Target, a CAP domain-containing protein from Micromonosporaceae (possibly a single domain of it): MTENKALTAAARTHSAWMAQTGTFSHTGNAGSNFVARAKAAGYAKPSAENIAYGYRTADTVVQGWMNSTGHRTNILNCKSTTVGVGVVFSASGTPYYTQDFGF

Starting binder, a nanobody (VHH), numbered sequentially along its chain: QVQLVETGGGLVQPGGSLKLSCAASGSDFTFDHMGWYRQAPGKQRELVATMLPDGIIYSEDSVKGRFTISRDNAKNTVYLQMNSLKPEDTAVYYCNAFNEDYPDEQYWGQGTQVTVSS

Backbone model:
């Protein structure tokens, strides 16, 4: 699975919005879902999105996602060929993570 | 109906302690996420501490070392032990819970007032 710059930009933008608003949701700025955000960043075929908050390191967030059935399915999906990850800390120090996948 | 009920708030002097409890009722399952937010007058609600999946604990930097979060899954209850309380901890404290697969379907308690004043 290969990093994609458009998915990374979409993921970072959503993490920034969550960190700024304190809202933990797949629904983002202007009511957008991850498909709309990925396409706006220039990626045509988004496949899935994982979000998390509060984990202090990348290793712990990945472990947390792997221990969740729905998130683990998105990570292990053989049809996904690309990934982008963004992390943004809120003013109070809370890290917000977004992981977007593509076909 | 899922309901979250906070107890344990009150008025306390600086340096004092309170223990908040939040019991979830009306659900036959435990939540993947249970935690505490607070909102001071004129400020946005902020995450204070949460139990993440896998027993991982997050606490914001300003409460680290003073507040301890714990949960009892058999009772579907989350606790916040607050020590060394400061006037800046004054806020309404809200319990929050949701399942990891449904982050858009979050449950909130009514809030409990914590006031730290001489």

The site on the target spans the loop segment F24 to T27, the strand residues I51 and Y53 with the adjoining loop G54 to R56, a largely helical stretch from N67 to H71, and a patch from S92 to P95. The binder meets it with CDR2, CDR3 and a few framework residues.

All structures and binding outcomes here are computed predictions, not measurements. Each round alters the best design so far, called the parent, and is compared with it.

## Round 1: E100→V

The binder's E100, in CDR3, hydrogen-bonds to target S68 and H71 and rests against H71. Swapped into the parent, E100→V is predicted to impair binding. The variant has no reliable modelled placement. Valine's side chain cannot make either hydrogen bond, which may be the cost in this setting.

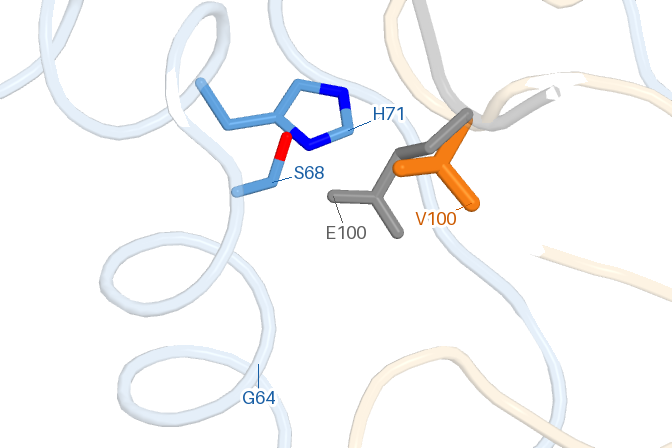
E100→V near target S68 and H71, with the old side chain gray, the new one orange and target residues blue. Here and below, any dashes link polar atoms that lie close in one sampled model; the text goes by what most predictions agree on, which may be fewer bonds.

## Round 2: D101→H

Next along CDR3, D101 only grazes target S68 and G70. The D101→H variant shows a predicted loss of affinity. No trustworthy complex emerges, and such faint original contacts explain little, though a bulky ring may suit this spot less than a small acid.

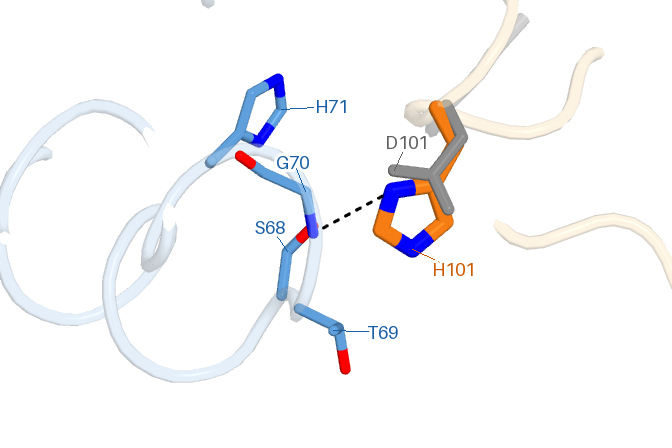
D101→H with target residues S68 to H71.

## Round 3: Y58→P

Y58, in CDR2, lies against target G54, R56, T94 and P95, and hydrogen-bonds to both the side chain and backbone of T94. In the Y58→P variant, the modelled association is weaker than in the parent. Its binding geometry is uncertain. Proline offers no polar side chain to T94 and also constrains the binder's backbone, either of which could matter.

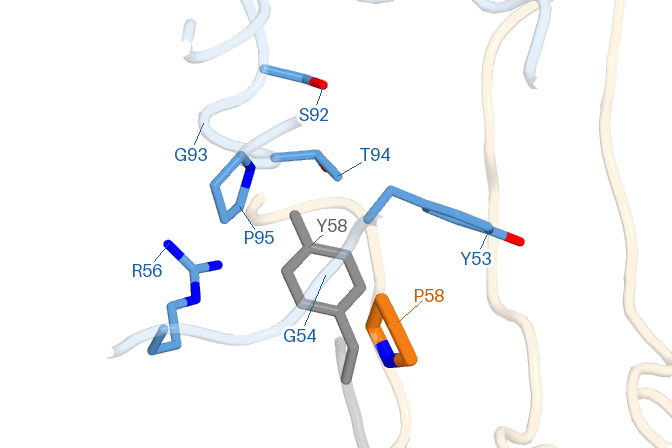
Y58→P with target G54, R56, T94 and P95.

## Round 4: F98→I

F98, in CDR3, sits against two target aromatics, F24 and Y53. The computed verdict on F98→I is that it is probably a worse binder. No dependable pose is found. A shorter, branched side chain plausibly cannot span both rings as phenylalanine does.

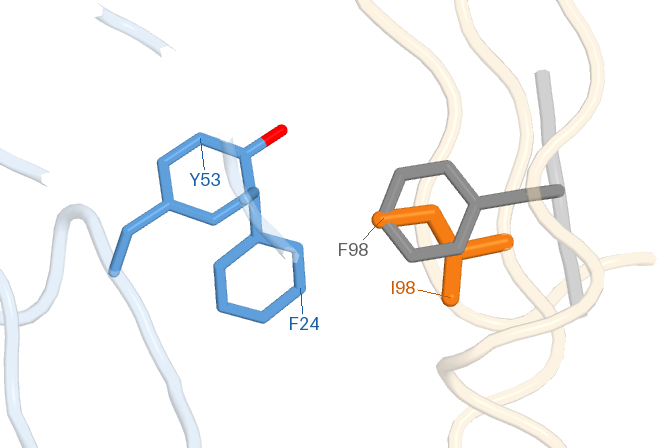
F98→I with target F24 and Y53.

## Round 5: L52→F

The binder's L52, in CDR2, nestles against target Y53, G54 and Y55. The L52→F form is predicted to perform far worse than the parent. It cannot be placed on the target with confidence. Phenylalanine is hydrophobic too, so the trouble is more likely its size and rigid shape.

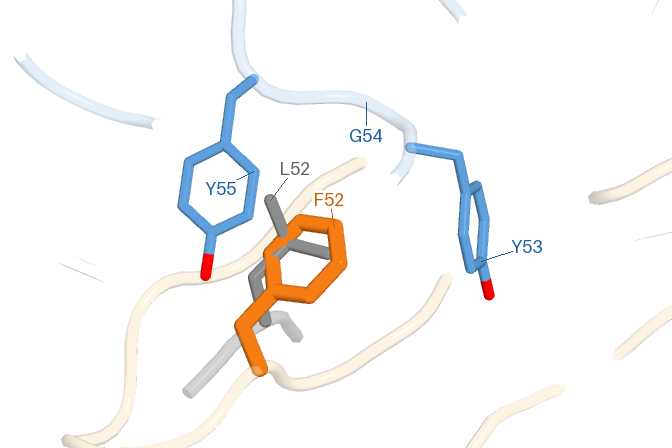
L52→F with target Y53, G54 and Y55.

## Round 6: I56→V

I56, in CDR2, leans on target Y55. With I56→V present, predicted binding appears unaffected. Valine still reaches Y55, suggesting that isoleucine's extra carbon contributes little. The parent keeps I56.

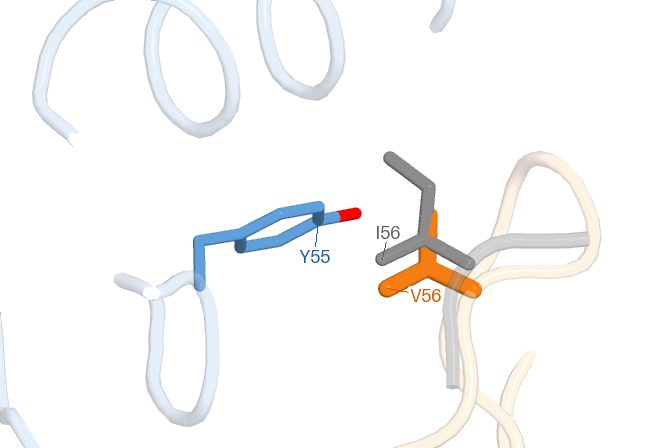
I56→V beside target Y55.

## Round 7: S59→T

S59, in CDR2, hydrogen-bonds to target R56 through its own backbone. Introducing S59→T leaves predicted binding about the same. Threonine keeps that bond, as expected when the side chain takes no part. Binder L52 loses its contact with target Y53 at no evident cost. The change is not carried forward.

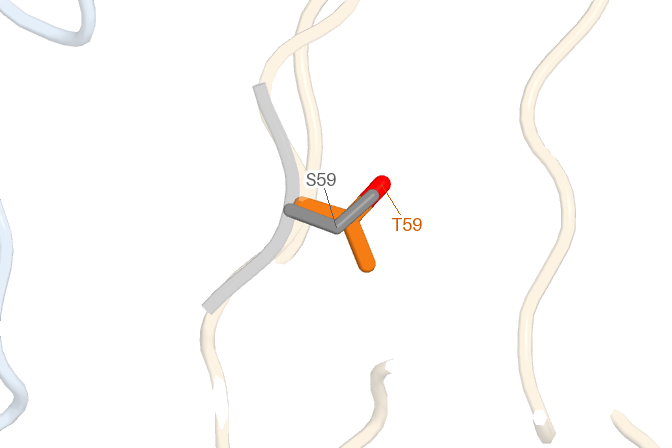
S59→T, with no target residue close enough to be drawn.

## Round 8: Y58→N

Asparagine replaces the CDR2 tyrosine that covers target G54, R56, T94 and P95 and bonds to T94. Predicted affinity for Y58→N is level with the parent.

N58 touches G54 and hydrogen-bonds to R56 and T94. Binder framework residue D61 trades its salt bridge with target R56 for a backbone-to-backbone bond with target S92, and binder E100 loses its bond to target H71. A large ring therefore seems dispensable if a polar group still reaches T94. The parent retains Y58.

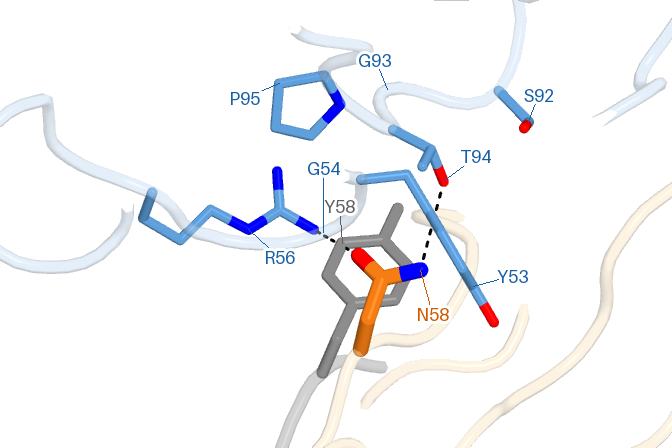
Y58→N with target G54, R56, S92 and T94.

## Round 9: D54→N

The binder's D54, in CDR2, touches and hydrogen-bonds to target N67. In the D54→N variant, the computed interaction is about as strong as in the parent. Asparagine preserves both contacts, so the neutral amide of N67 apparently needs no charged partner. D54 stays.

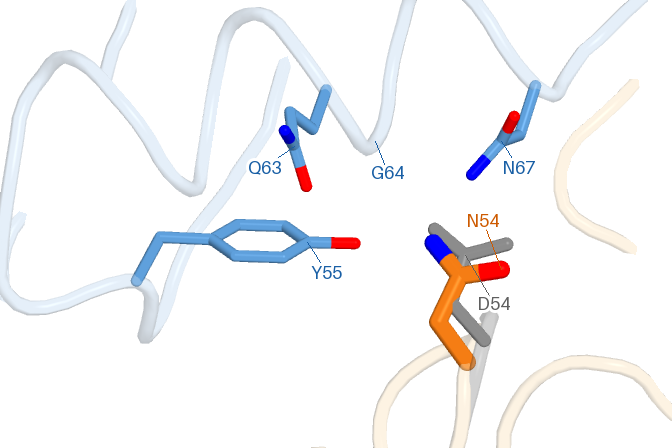
D54→N with target Y55 and N67.

## Round 10: E100→D

This change shortens the CDR3 acid that bonds to target S68 and H71 and rests on H71. The prediction marks E100→D as probably a better binder. Aspartate keeps both hydrogen bonds, although it no longer lies against H71. A shorter, less flexible side chain may make the same bonds while giving up less freedom. D100 enters the parent.

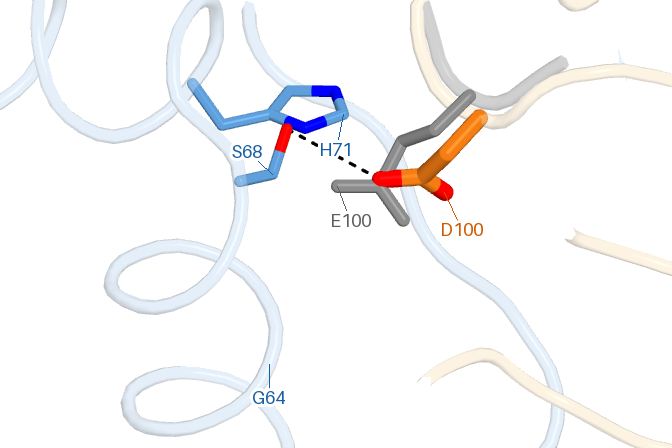
E100→D with target S68 and H71.

## Round 11: Y58→H

In the current parent, Y58 contacts target G54, R56 and T94, with hydrogen bonds to the side chain and backbone of T94. The Y58→H form is predicted to outperform the parent.

H58 fits against G54 and T94, bonding to T94 and to the backbone of G54. Binder D61 settles against target S92 with a backbone-to-backbone bond, while binder S59 and D61 lose their links to target R56. Asparagine caused a similar D61 shift without a gain, so the advantage may lie in a compact ring that both packs and hydrogen-bonds. H58 is carried forward.

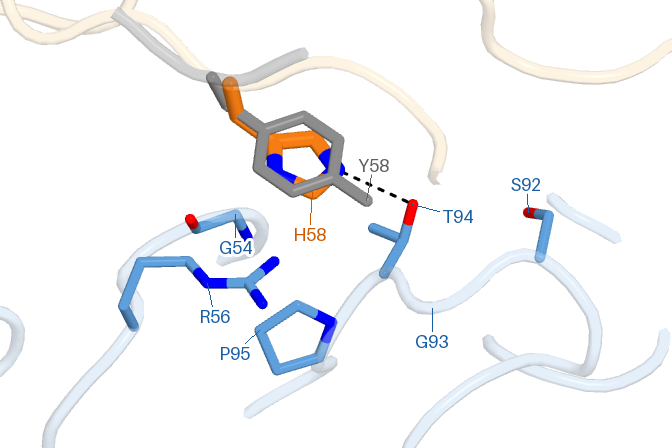
Y58→H with target G54, R56, S92 and T94.

## Round 12: I56→L + D100→E

Binder I56 contacts target Y55, and D100 bonds to target S68 and H71. With I56→L + D100→E in place, predicted binding appears diminished.

L56 still meets Y55, but E100 now touches S68 and H71 without hydrogen bonds. Binder L52 loses contact with target Y53, and H58 loses its bond to the target's G54 backbone. Undoing round 10 is a plausible cause, but the two changes are not separated here. Neither is kept.

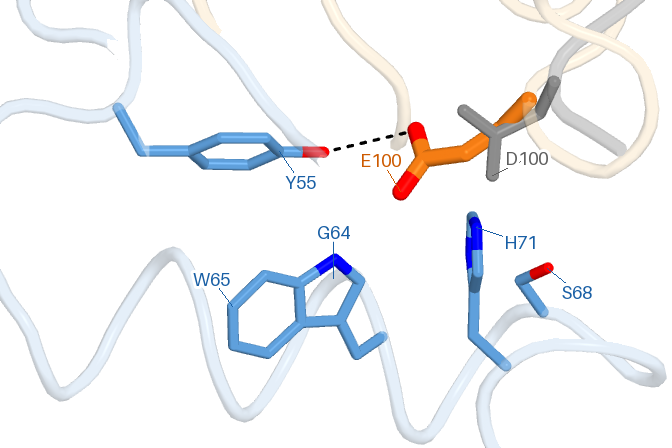
The D100→E change with target S68 and H71.

## Round 13: D100→V

Valine takes the place of the CDR3 aspartate bonded to target S68 and H71. Placed in the parent, D100→V is predicted to impair binding severely.

V100 rests on H71 and bonds to it through its own backbone, but the S68 bond is gone. Target Y53 loses a hydrogen bond from binder T50 and contact with L52, while gaining a bond from binder Y37. H58 also loses its bond to the target's G54 backbone. Removing the acid seems to unsettle the wider interface, and D100 remains.

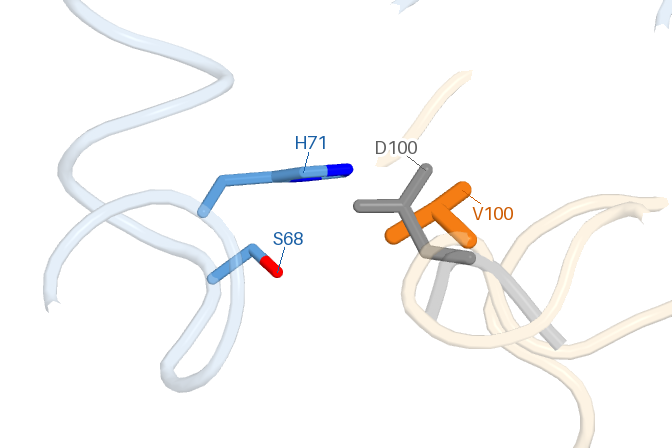
D100→V with target S68 and H71.

## Round 14: H33→N + D100→V

H33, in CDR1, only brushes target Y53, while D100 bonds to target S68 and H71. The H33→N + D100→V variant gives a predicted gain in affinity.

N33 hydrogen-bonds to Y53, and V100 rests on H71. Binder H58 again loses its bond to the target's G54 backbone, but T50 and L52 keep their hold on Y53. Round 13 differs only at position 33, so H33→N accounts for the turnaround, perhaps by securing Y53 enough to make the acid dispensable. N33 is untested alongside D100, so valine itself is not shown to help. Both changes enter the parent.

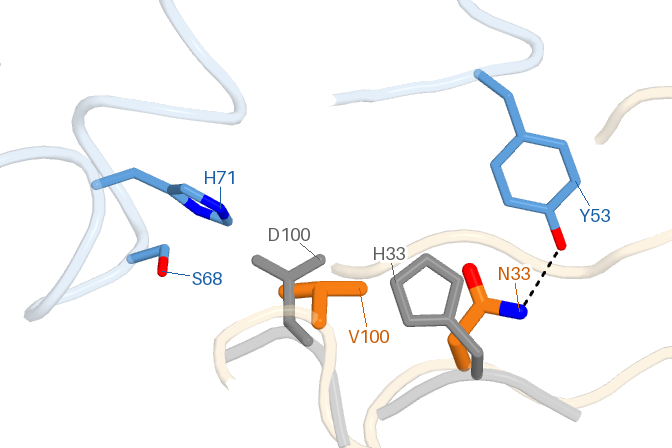
H33→N + D100→V with target Y53, S68 and H71.

## Round 15: P53→V

The binder's P53, in CDR2, makes only glancing contact with target Y55. In the P53→V variant, the modelled association is much weaker than in the parent, and no convincing pose results. So slight a contact does not explain this. Proline may instead shape the turn that positions binder L52 and D54.

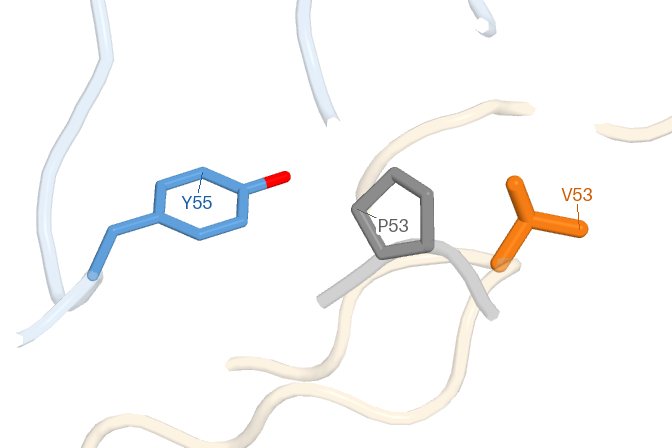
P53→V beside target Y55.

## Round 16: F98→L + D101→K

Binder F98 lies against target F24 and Y53. In this parent, D101 hydrogen-bonds to target S68 and the backbone of G70. The computed assessment of F98→L + D101→K is that it is probably a far worse binder.

Its placement is unresolved. Leucine removes the aromatic ring, and lysine replaces a short hydrogen-bond acceptor with a long, positive donor. Other substitutions at each position were unfavorable in rounds 2 and 4, so either change could contribute.

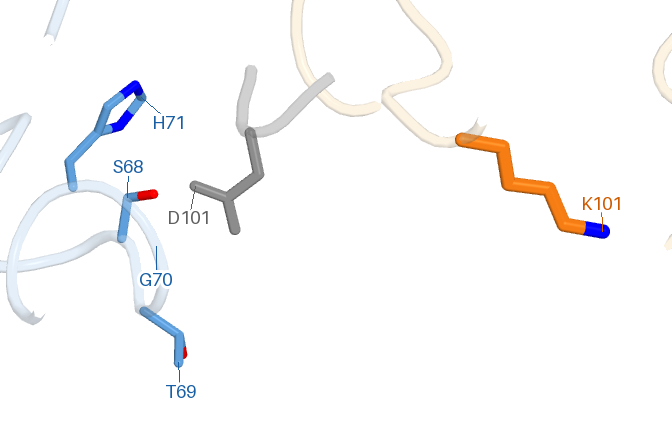
The D101→K change overlaid on the parent's pose, with target S68 to H71.

## Round 17: L52→M

Methionine replaces the CDR2 leucine set against target Y53, G54 and Y55. The L52→M form is predicted to fare far worse than the parent.

M52 still contacts G54 and Y55 but not Y53. Binder N33 loses its bond to Y53, and framework residue Q44 loses one to the backbone of target T21. Losing the position 52 contact with Y53 was harmless in round 7, so the likelier cause is that the longer, unbranched chain shifts the binder's overall seating.

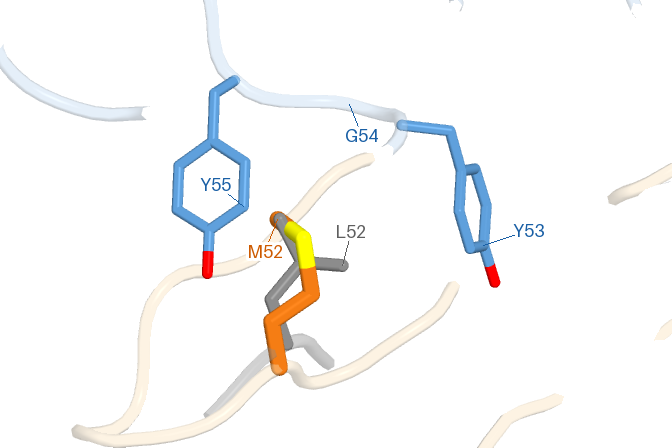
L52→M with target Y53, G54 and Y55.

## Round 18: P103→I

P103, in CDR3, tucks against target F24, H26 and I51. With P103→I present, predicted binding appears greatly diminished. The complex cannot be modelled reliably. Isoleucine is also nonpolar, which suggests that proline's compact ring, or the bend it gives CDR3, is what suits this patch.

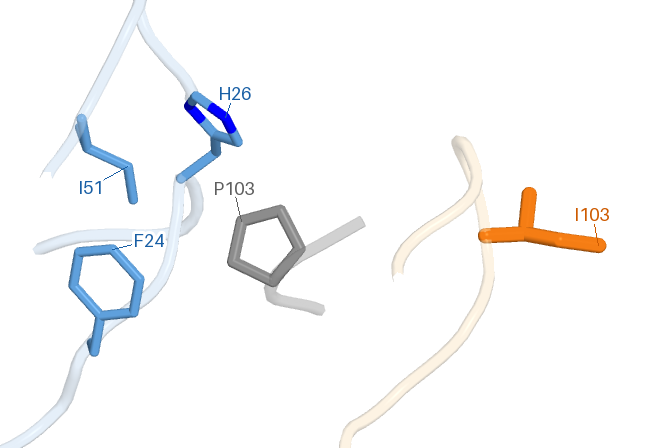
P103→I overlaid on the parent's pose, with target F24, H26 and I51.

## Round 19: L52→G

This change removes the CDR2 side chain that meets target Y53, G54 and Y55. Swapped into the parent, L52→G is predicted to weaken binding sharply. No credible pose is obtained. Glycine probably leaves a gap and loosens the loop. Taken with phenylalanine and methionine, it points to a need for leucine's particular size and shape.

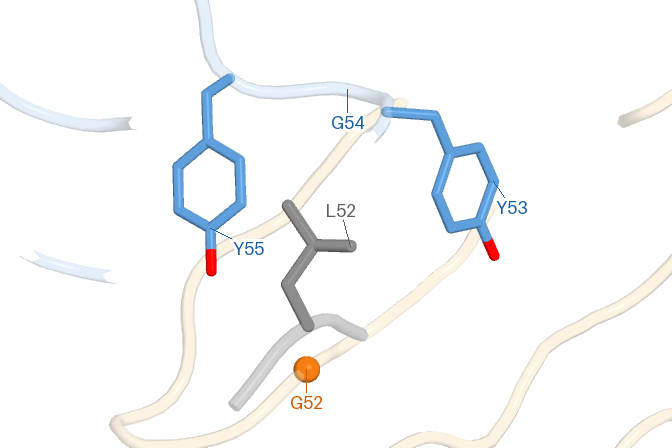
L52→G overlaid on the parent's pose, with target Y53, G54 and Y55.

## The resulting design

The best design is the one from round 14: QVQLVETGGGLVQPGGSLKLSCAASGSDFTFDNMGWYRQAPGKQRELVATMLPDGIIHSEDSVKGRFTISRDNAKNTVYLQMNSLKPEDTAVYYCNAFNVDYPDEQYWGQGTQVTVSS

It differs from the start by H33→N + Y58→H + E100→V. Its predicted binding is far better than the starting design's, and its interface is modelled with confidence.

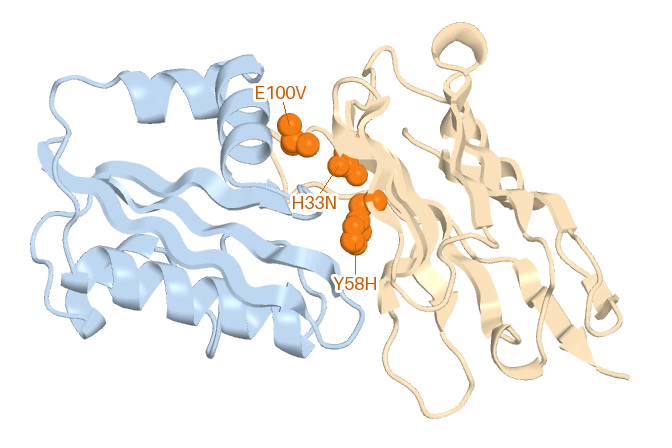
The whole final complex, with the target pale blue, the binder pale orange and the side chains that differ from the start as orange spheres.

## What this target wants

The predictions favor a binder built around target Y53 and the nearby F24 and Y55. Binder N33 and T50 hydrogen-bond to Y53, while L47, L52 and F98 lie against it. Position 52 does best with leucine, and position 98 with an aromatic ring that also reaches target F24. The binder's prolines at 53 and 103 are worth keeping, probably for the shapes they impose.

Around this core, the predictions favor compact polar residues. Binder position 58 suits a side chain that bonds to target T94, with histidine the best tried, and the salt bridge from binder D61 to target R56 is expendable. Aspartate is preferred at 101, facing target S68 and G70. At 100, aspartate beats glutamate, and valine succeeds only in the design that also carries N33. There is latitude for asparagine at binder position 54, valine at 56 and threonine at 59.

The changes to avoid, by these predictions, are reshaping L52, replacing either of those prolines, trading the F98 ring for an aliphatic chain, placing proline at 58 or a larger, basic residue at 101, and removing the acid at 100 without the added hydrogen bond to target Y53.